The starting design is a 117-residue nanobody set against a DUF306 domain-containing protein from Rhodobacterales, with its CDR1, CDR2 and neighboring framework resting mainly on a helical stretch of the target. All structures and binding effects here are computed rather than measured, and they may be mistaken.

Target sequence, possibly one domain of the protein: MLRAIALVPLLALLQCDKDETVAAYGAGGKIWRLQEIDRQPFQASATLSFSEEGRIAGEGPCNSYSGVQAAPYPWFEVKNLSATHMACPDLEAEGSYFAALMAMTQSEVSGDVLILRNEDGHEMVFTAAE

Starting binder sequence: QVQLQESGGGLVQAGGSLRLSCKASGIKSNVNLMTWYRQAPGKERELVALIVGIDLTHTVDSVKGRFTISRDNVQNTVYLEMNNLKPEDTAVYYCNAKLGGYVESYWGQGTQVTVSS

The two are predicted to dock like this:
Amino acid sequence: MLRAIALVPLLALLQCDKDETVAAYGAGGKIWRLQEIDRQPFQASATLSFSEEGRIAGEGPCNSYSGVQAAPYPWFEVKNLSATHMACPDLEAEGSYFAALMAMTQSEVSGDVLILRNEDGHEMVFTAAE
Amino acid sequence: QVQLQESGGGLVQAGGSLRLSCKASGIKSNVNLMTWYRQAPGKERELVALIVGIDLTHTVDSVKGRFTISRDNVQNTVYLEMNNLKPEDTAVYYCNAKLGGYVESYWGQGTQVTVSS
């Protein structure tokens, strides 16, 4: 009987290892294309993808970028965002995209739609690009 | 509510250096886009450099390697360090702030930079 009691703590520890990010809830394995910021069409091209170990990557309007998103779903927090340094005509749109992405604190994914939001009422709407 | 004040402009000889400052007040968001623009006489306003957060920076090719943008989030101040200045850099320099994903932007009044040959 004492041997059976020791198994209960091990099962609780195993539950702490599961992936809790938005990637595990439907965002992983897709390329997300930005459609809107704050209900206004985004005037350039931006993509977002979620890879293993809480990493993100994508193509901004001018530059490739990467970062970390390890917050558990439905939360969202981008850290350590870095990008290449190419200049192009869409550099202002790229700055706006990165600033918006870094300001988001919540995520919602349903099928081929990903919505990011924050407590100030700002939002970003992505659709899956396959 | 958001107010931007540029300083640090002036007259400098070619090859010289200036450091521009843009102090922002009234910002309540924790992430913003801060941008330096310039406008030379008879020309349209053009992008010079931008910074997102603490250290995600970009500069345009015409000033790359000469100009460096940085910020101090505690003081809400953005800097433009300008080295090896050329007569072509003569312009009024403006800072601009966007908060989060807002389309709306806020402008400072500008600071004159004049580079003599």

Numbering runs sequentially along each chain, without an antibody scheme, and edits are always in the binder. Binder V31, L33, L47, L50 and V52 cover the target from L91 to M102, while binder L56 lies against target L81 and F98. Binder Y37, H58 and K64 hydrogen-bond to target E92, E94 and the H85 backbone, respectively. In CDR3, Y102 meets target H122.

With N30R/H58Q, the modelled interface improves greatly. In CDR2, Q58 keeps the contact with target L91 and exchanges the bond to E94 for hydrogen bonds to H85 and the T84 backbone. Position 30 in CDR1 has no stable contact before or after, so the flexible amide gripping a target loop is the likelier explanation, though neither edit is tested alone. This becomes the working design.

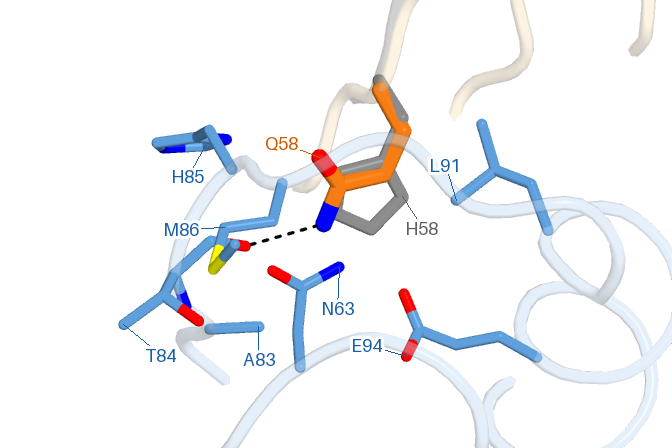
H58Q near target T84, H85, L91 and E94, with the old side chain gray, the new one orange and target residues blue. Here and below, any dashes link polar atoms that lie close in one sampled model; the description keeps to bonds found in a majority of the models.

Q58T/T59I, both in CDR2, underperforms in silico and is dropped. T58 touches target A87 and L91 but loses the bonds to T84 and H85, probably because threonine is too short. Position 59 remains peripheral.

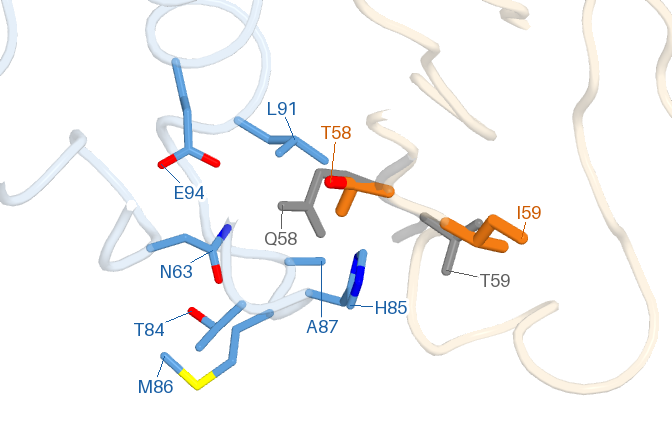
Q58T/T59I beside target T84, H85, A87 and L91.

G100A/G101L in CDR3 leaves the modelled interface about level. Binder A100 makes no lasting contact, and L101 replaces a backbone hydrogen bond to target H122 with packing against target A100, M104 and H122. Gain and loss may cancel, and the glycines stay.

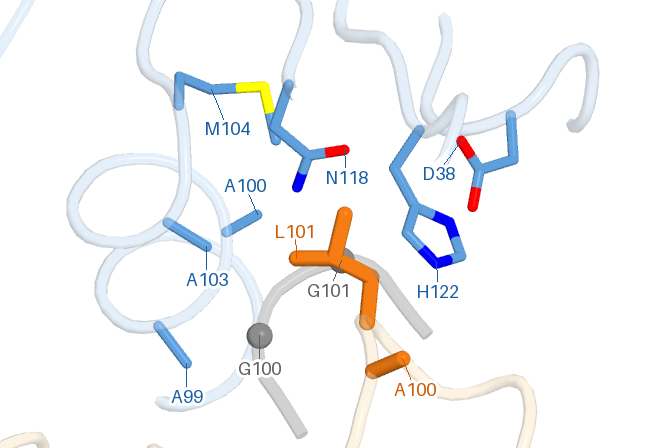
G100A/G101L with target A100, M104 and H122.

Under L56F/K98I, the modelled interface deteriorates sharply. In the working design, L56 nestles among target L81, S82, A83 and F98, and K98 in CDR3 hydrogen-bonds to target S96. The edited binder cannot be placed reliably, so there are no new contacts to explain the result, and it is set aside.

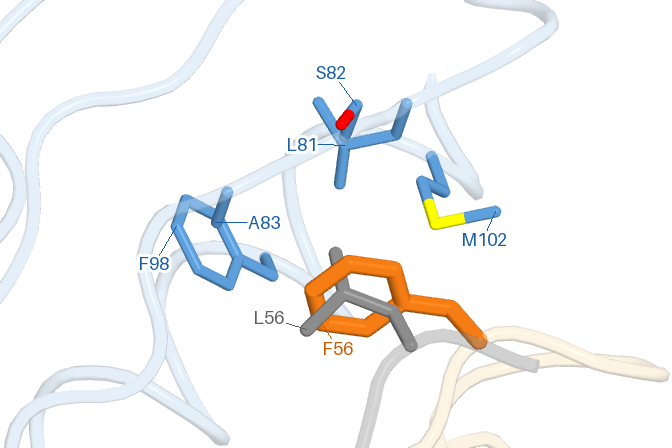
L56F with target L81, S82, A83 and F98.

L56I/G101S underperforms the working design in silico. I56 reaches target L81 and M102 but leaves S82, A83 and F98, while S101 touches target H122 without the backbone bond. Either loss could matter, and neither edit is kept.

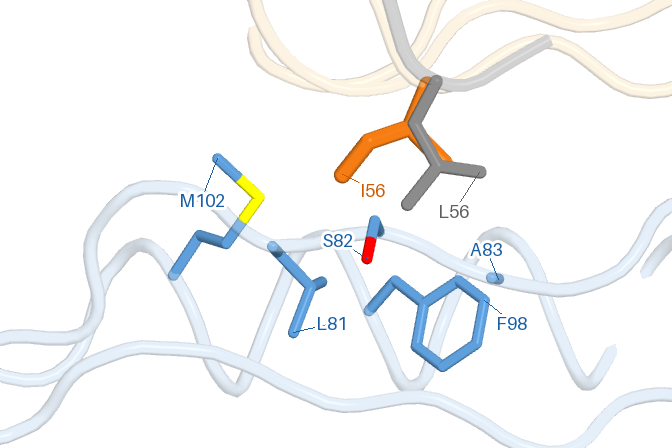
L56I near target L81, F98 and M102.

N32L/L56I also underperforms in silico and is discarded. Position 32 in CDR1 shifts from target A99 to A103, and I56 holds L81 and F98 but again misses S82 and A83. Isoleucine branches closer to the backbone than leucine, which may suit this patch less well.

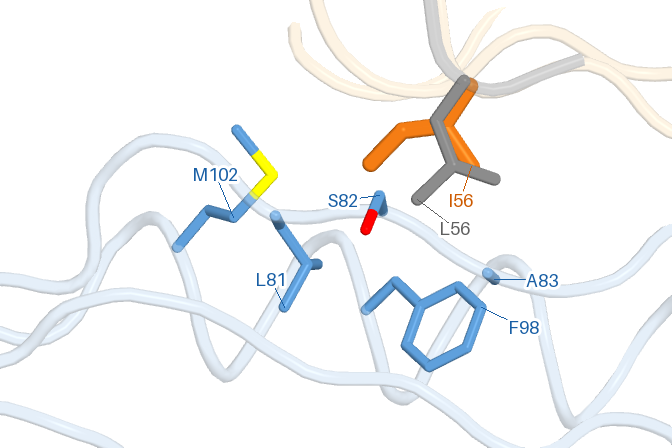
L56I among target L81, S82, A83 and F98.

Y102S/V103T in CDR3 outperforms the working design in silico. Y102 has only been grazing target D38, and the smaller serine brushes D38 and H122. T103 gains a contact with target Q40 that valine lacks. Small polar side chains plausibly suit this polar loop, and both edits are carried forward.

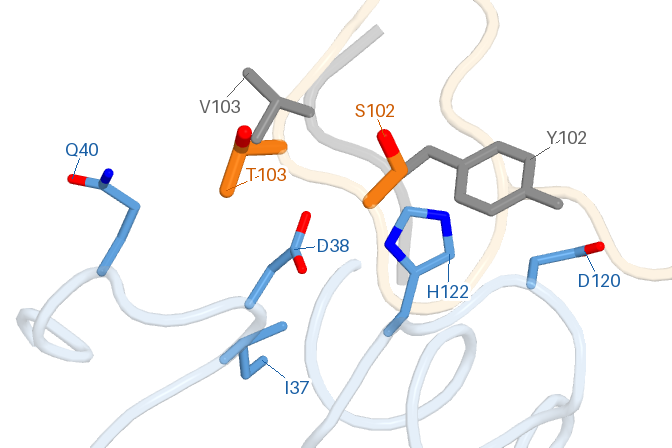
Y102S/V103T beside target D38, Q40 and H122.

T57P/Q58T makes the modelled interface deteriorate severely. The backbone bond from CDR2 residue 57 to target H85 disappears, consistent with proline restricting the backbone and lacking an amide hydrogen. T58 retains only target L91, and binder L56 loses target F98. The working design stands.

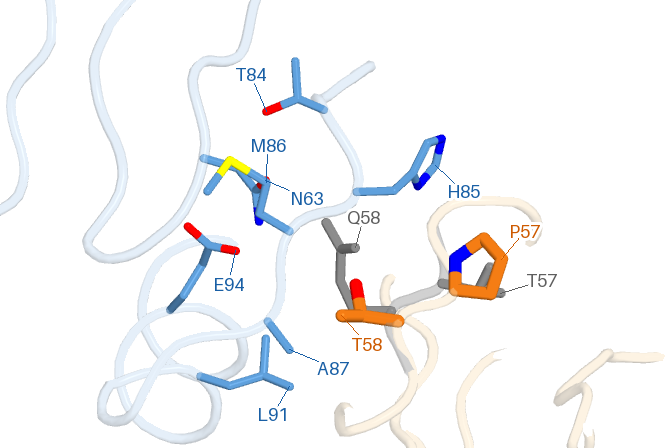
T57P/Q58T near target T84, H85 and L91.

L33V/L56Y underperforms by a wide margin in silico and is rejected. In CDR1, V33 still meets target G95. Y56 keeps target F98, touches A83 and bonds to E94, but leaves L81, and binder L50 loses G95. The larger ring may disturb the packing, and even a new salt bridge from binder K98 to target E92 does not compensate.

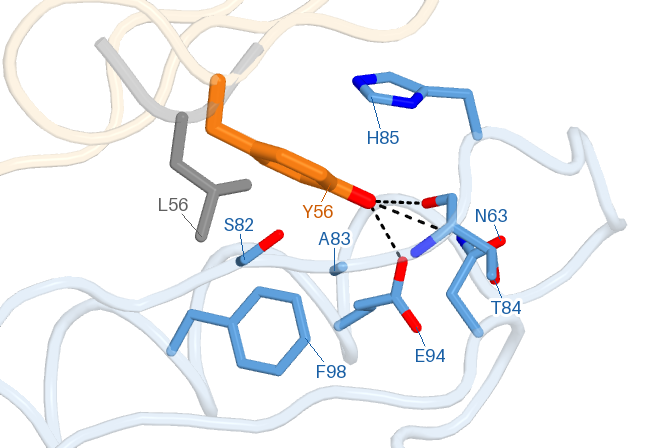
L56Y with target A83, E94 and F98.

With L33H/Q58M, the modelled interface deteriorates markedly. H33 adds target A99 to its G95 contact. M58 lies against target L91, E94 and F98, but has no amide to bond with T84 and H85, and binder T57 loses its H85 bond too. Extra packing seems a poor substitute for these bonds, and the pair is dropped.

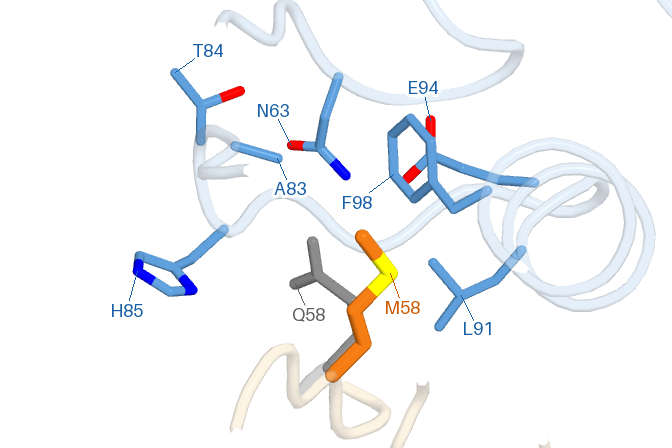
Q58M among target T84, H85, L91, E94 and F98.

V31I/L99R outperforms in silico and becomes the working design. I31 in CDR1 gives up valine's contacts with target M102 and A103, and position 99 in CDR3 has no stable contact in either form. Elsewhere, binder L33 gains target A99, Q58 bonds to E94 and S102 settles against H122, while binder L50 and V52 lose some packing. The edited residues' own contacts do not explain the gain.

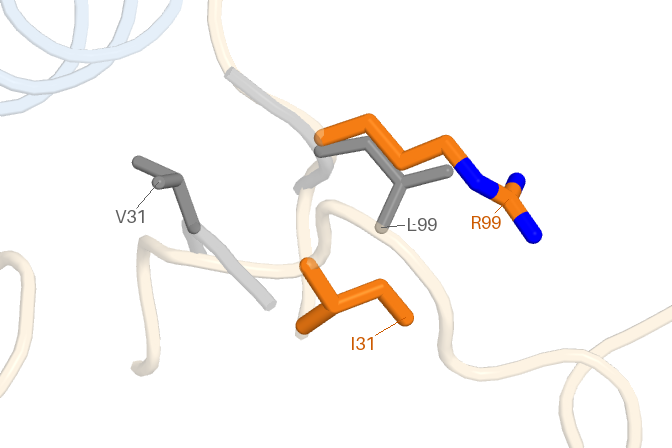
V31I/L99R, with the old binder laid onto the new pose.

L56P/G100I underperforms heavily in silico and is not kept. P56 still touches target L81 and F98, and I100 turns glancing contacts into packing on target A99, A100, A103 and H122, with a backbone bond to H122. However, binder Q58 and K98 lose their bonds to target E94 and S96, perhaps because stiffer loops shift the binder.

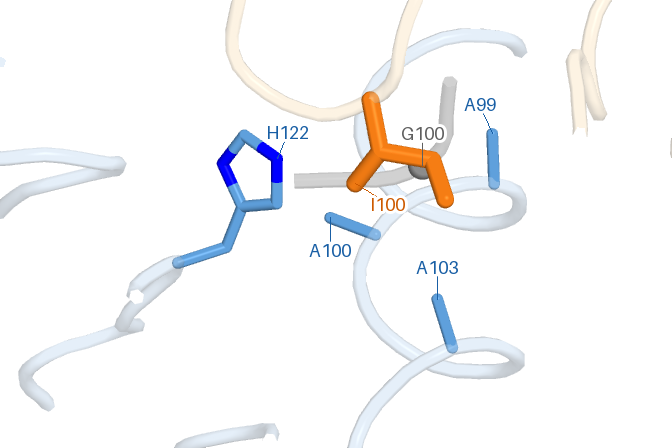
G100I against target A99, A100, A103 and H122.

The modelled interface deteriorates steeply with L56D/S102Y, which is discarded. D56 only skims the target and loses F98, as might be expected of a charge at a hydrophobic patch. Y102 leaves target H122 for I37, Q40, F42 and S96 and a backbone bond to D38, while binder Q58 loses its H85 bond.

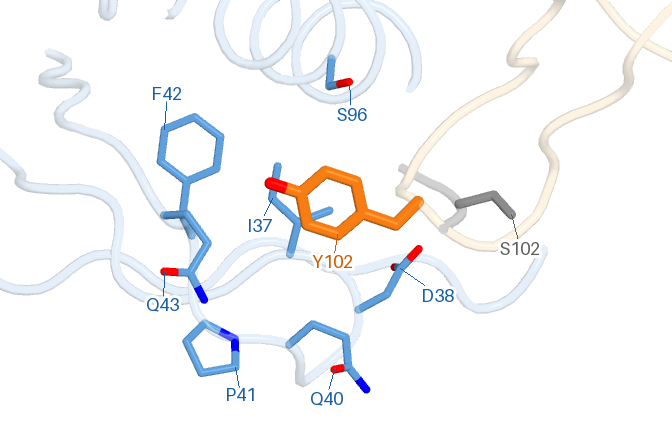
S102Y near target I37, D38, Q40, F42 and S96.

Q58I/G101S greatly underperforms in silico. I58 keeps target L91 but cannot make glutamine's bonds to T84, H85 and E94. S101 hydrogen-bonds to target D38 and H122, apparently too little to offset that loss, so the working design is unchanged.

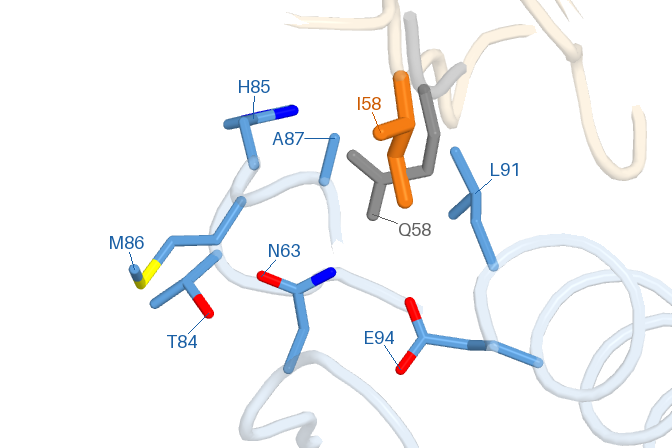
Q58I beside target T84, H85, L91 and E94.

With L50T/S102Y, the modelled interface again deteriorates sharply. In CDR2, the shorter T50 loses target G95, whose lack of a side chain lets leucine approach the helix. Y102 moves from target H122 to I37 and S96, and binder G101 loses its H122 bond. Either edit could be responsible, and both are dropped.

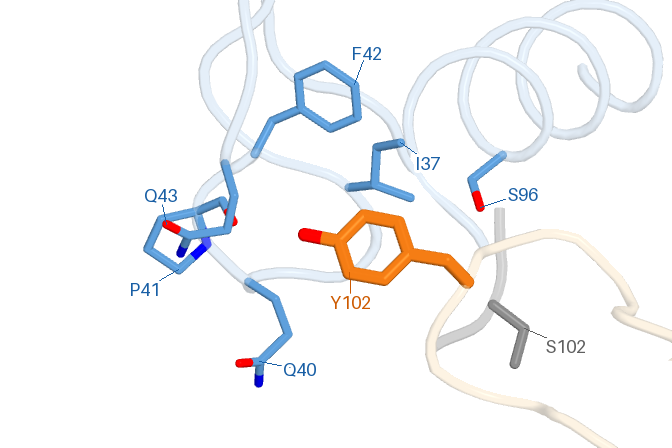
S102Y near target I37 and S96, with the old binder laid onto the new pose.

N32G/S102Q underperforms in silico and is set aside. G32 loses asparagine's hydrogen bond to the target A99 backbone and most of its packing there. Q102 trades target H122 for faint contacts with I37, D38 and F42, so both positions appear to loosen.

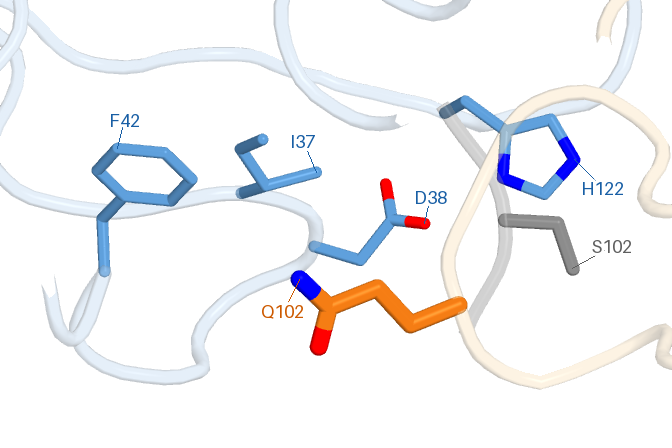
S102Q with target I37, D38, F42 and H122.

T59L/G101L makes the modelled interface deteriorate and is not adopted. Position 59 still only grazes target A87 and L91. L101 rests on target A100 and H122 without glycine's backbone bond, and binder N32 and Q58 lose their bonds to target A99 and E94, which may outweigh the added packing.

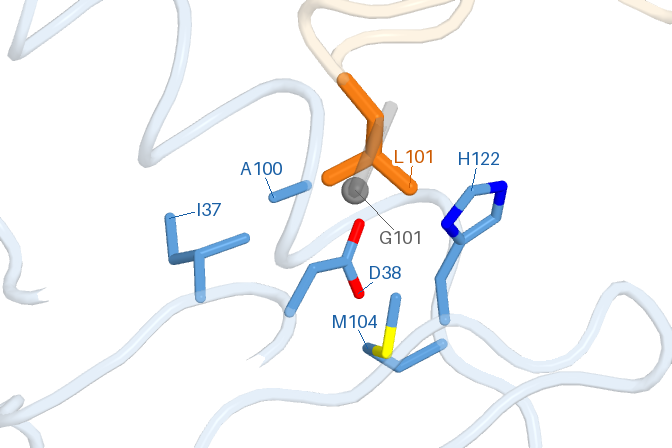
G101L near target A100, M104 and H122.

R30S/G101I underperforms in silico, leaving the working design in place. In that design R30 forms a salt bridge with target D120, which S30 loses, although binder R99 takes it up. I101 contacts target I37, A100 and H122 but gives up the backbone bond, and binder K98 loses target S96. The effects of the two edits cannot be separated.

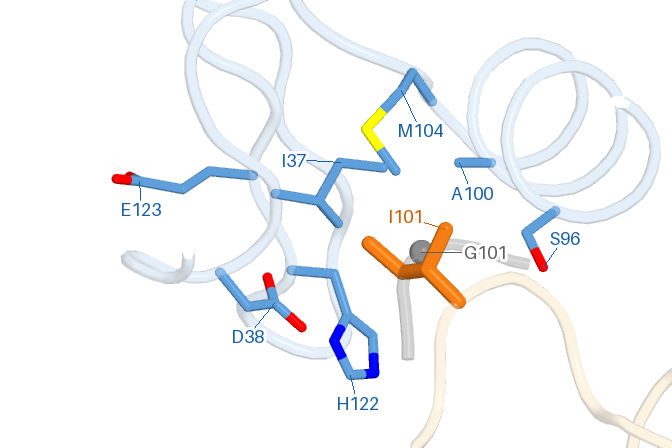
G101I among target I37, A100 and H122.

The best design overall carries N30R/V31I/H58Q/L99R/Y102S/V103T. It far outperforms the start in silico, and its interface is predicted with confidence.

Final binder sequence: QVQLQESGGGLVQAGGSLRLSCKASGIKSRINLMTWYRQAPGKERELVALIVGIDLTQTVDSVKGRFTISRDNVQNTVYLEMNNLKPEDTAVYYCNAKRGGSTESYWGQGTQVTVSS

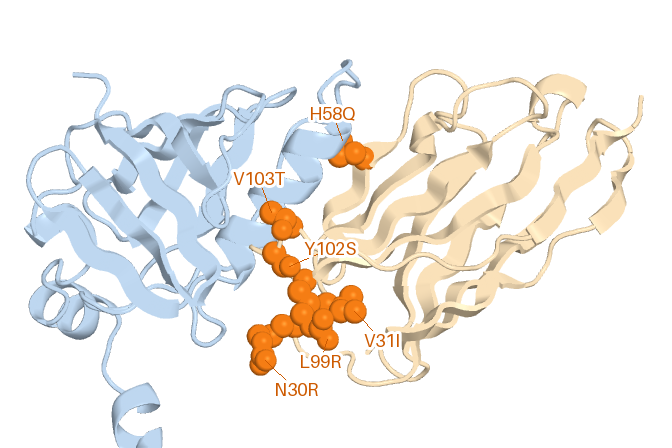
The final complex, with the target pale blue, the binder pale orange and side chains that differ from the start as orange spheres.

The predictions favor a binder that covers the target's helical surface with aliphatic side chains and secures the surrounding loops with polar contacts. Binder L33, L47, L50, V52 and L56 supply the packing over target L81, L91, G95, F98 and A99, while binder N32, Y37 and K98 hydrogen-bond along the helix. At target T84 and H85, the favored arrangement is glutamine at binder position 58, supported by K64 and the T57 backbone. In CDR3, glycine at 101 and small polar residues at 102 and 103 fit against target H122, D38 and Q40, and from CDR1 an arginine at 30 pairs with target D120.

Because the edits come in pairs, these preferences are inferences. The most consistent warnings are against replacing binder L56, whether with an aromatic, charged, cyclic or differently branched residue, and against removing the amide at 58. Returning to tyrosine at 102 also accompanies large predicted losses, and extra bulk at 100 or 101 brings no predicted gain in any pairing tried, even where it adds contacts.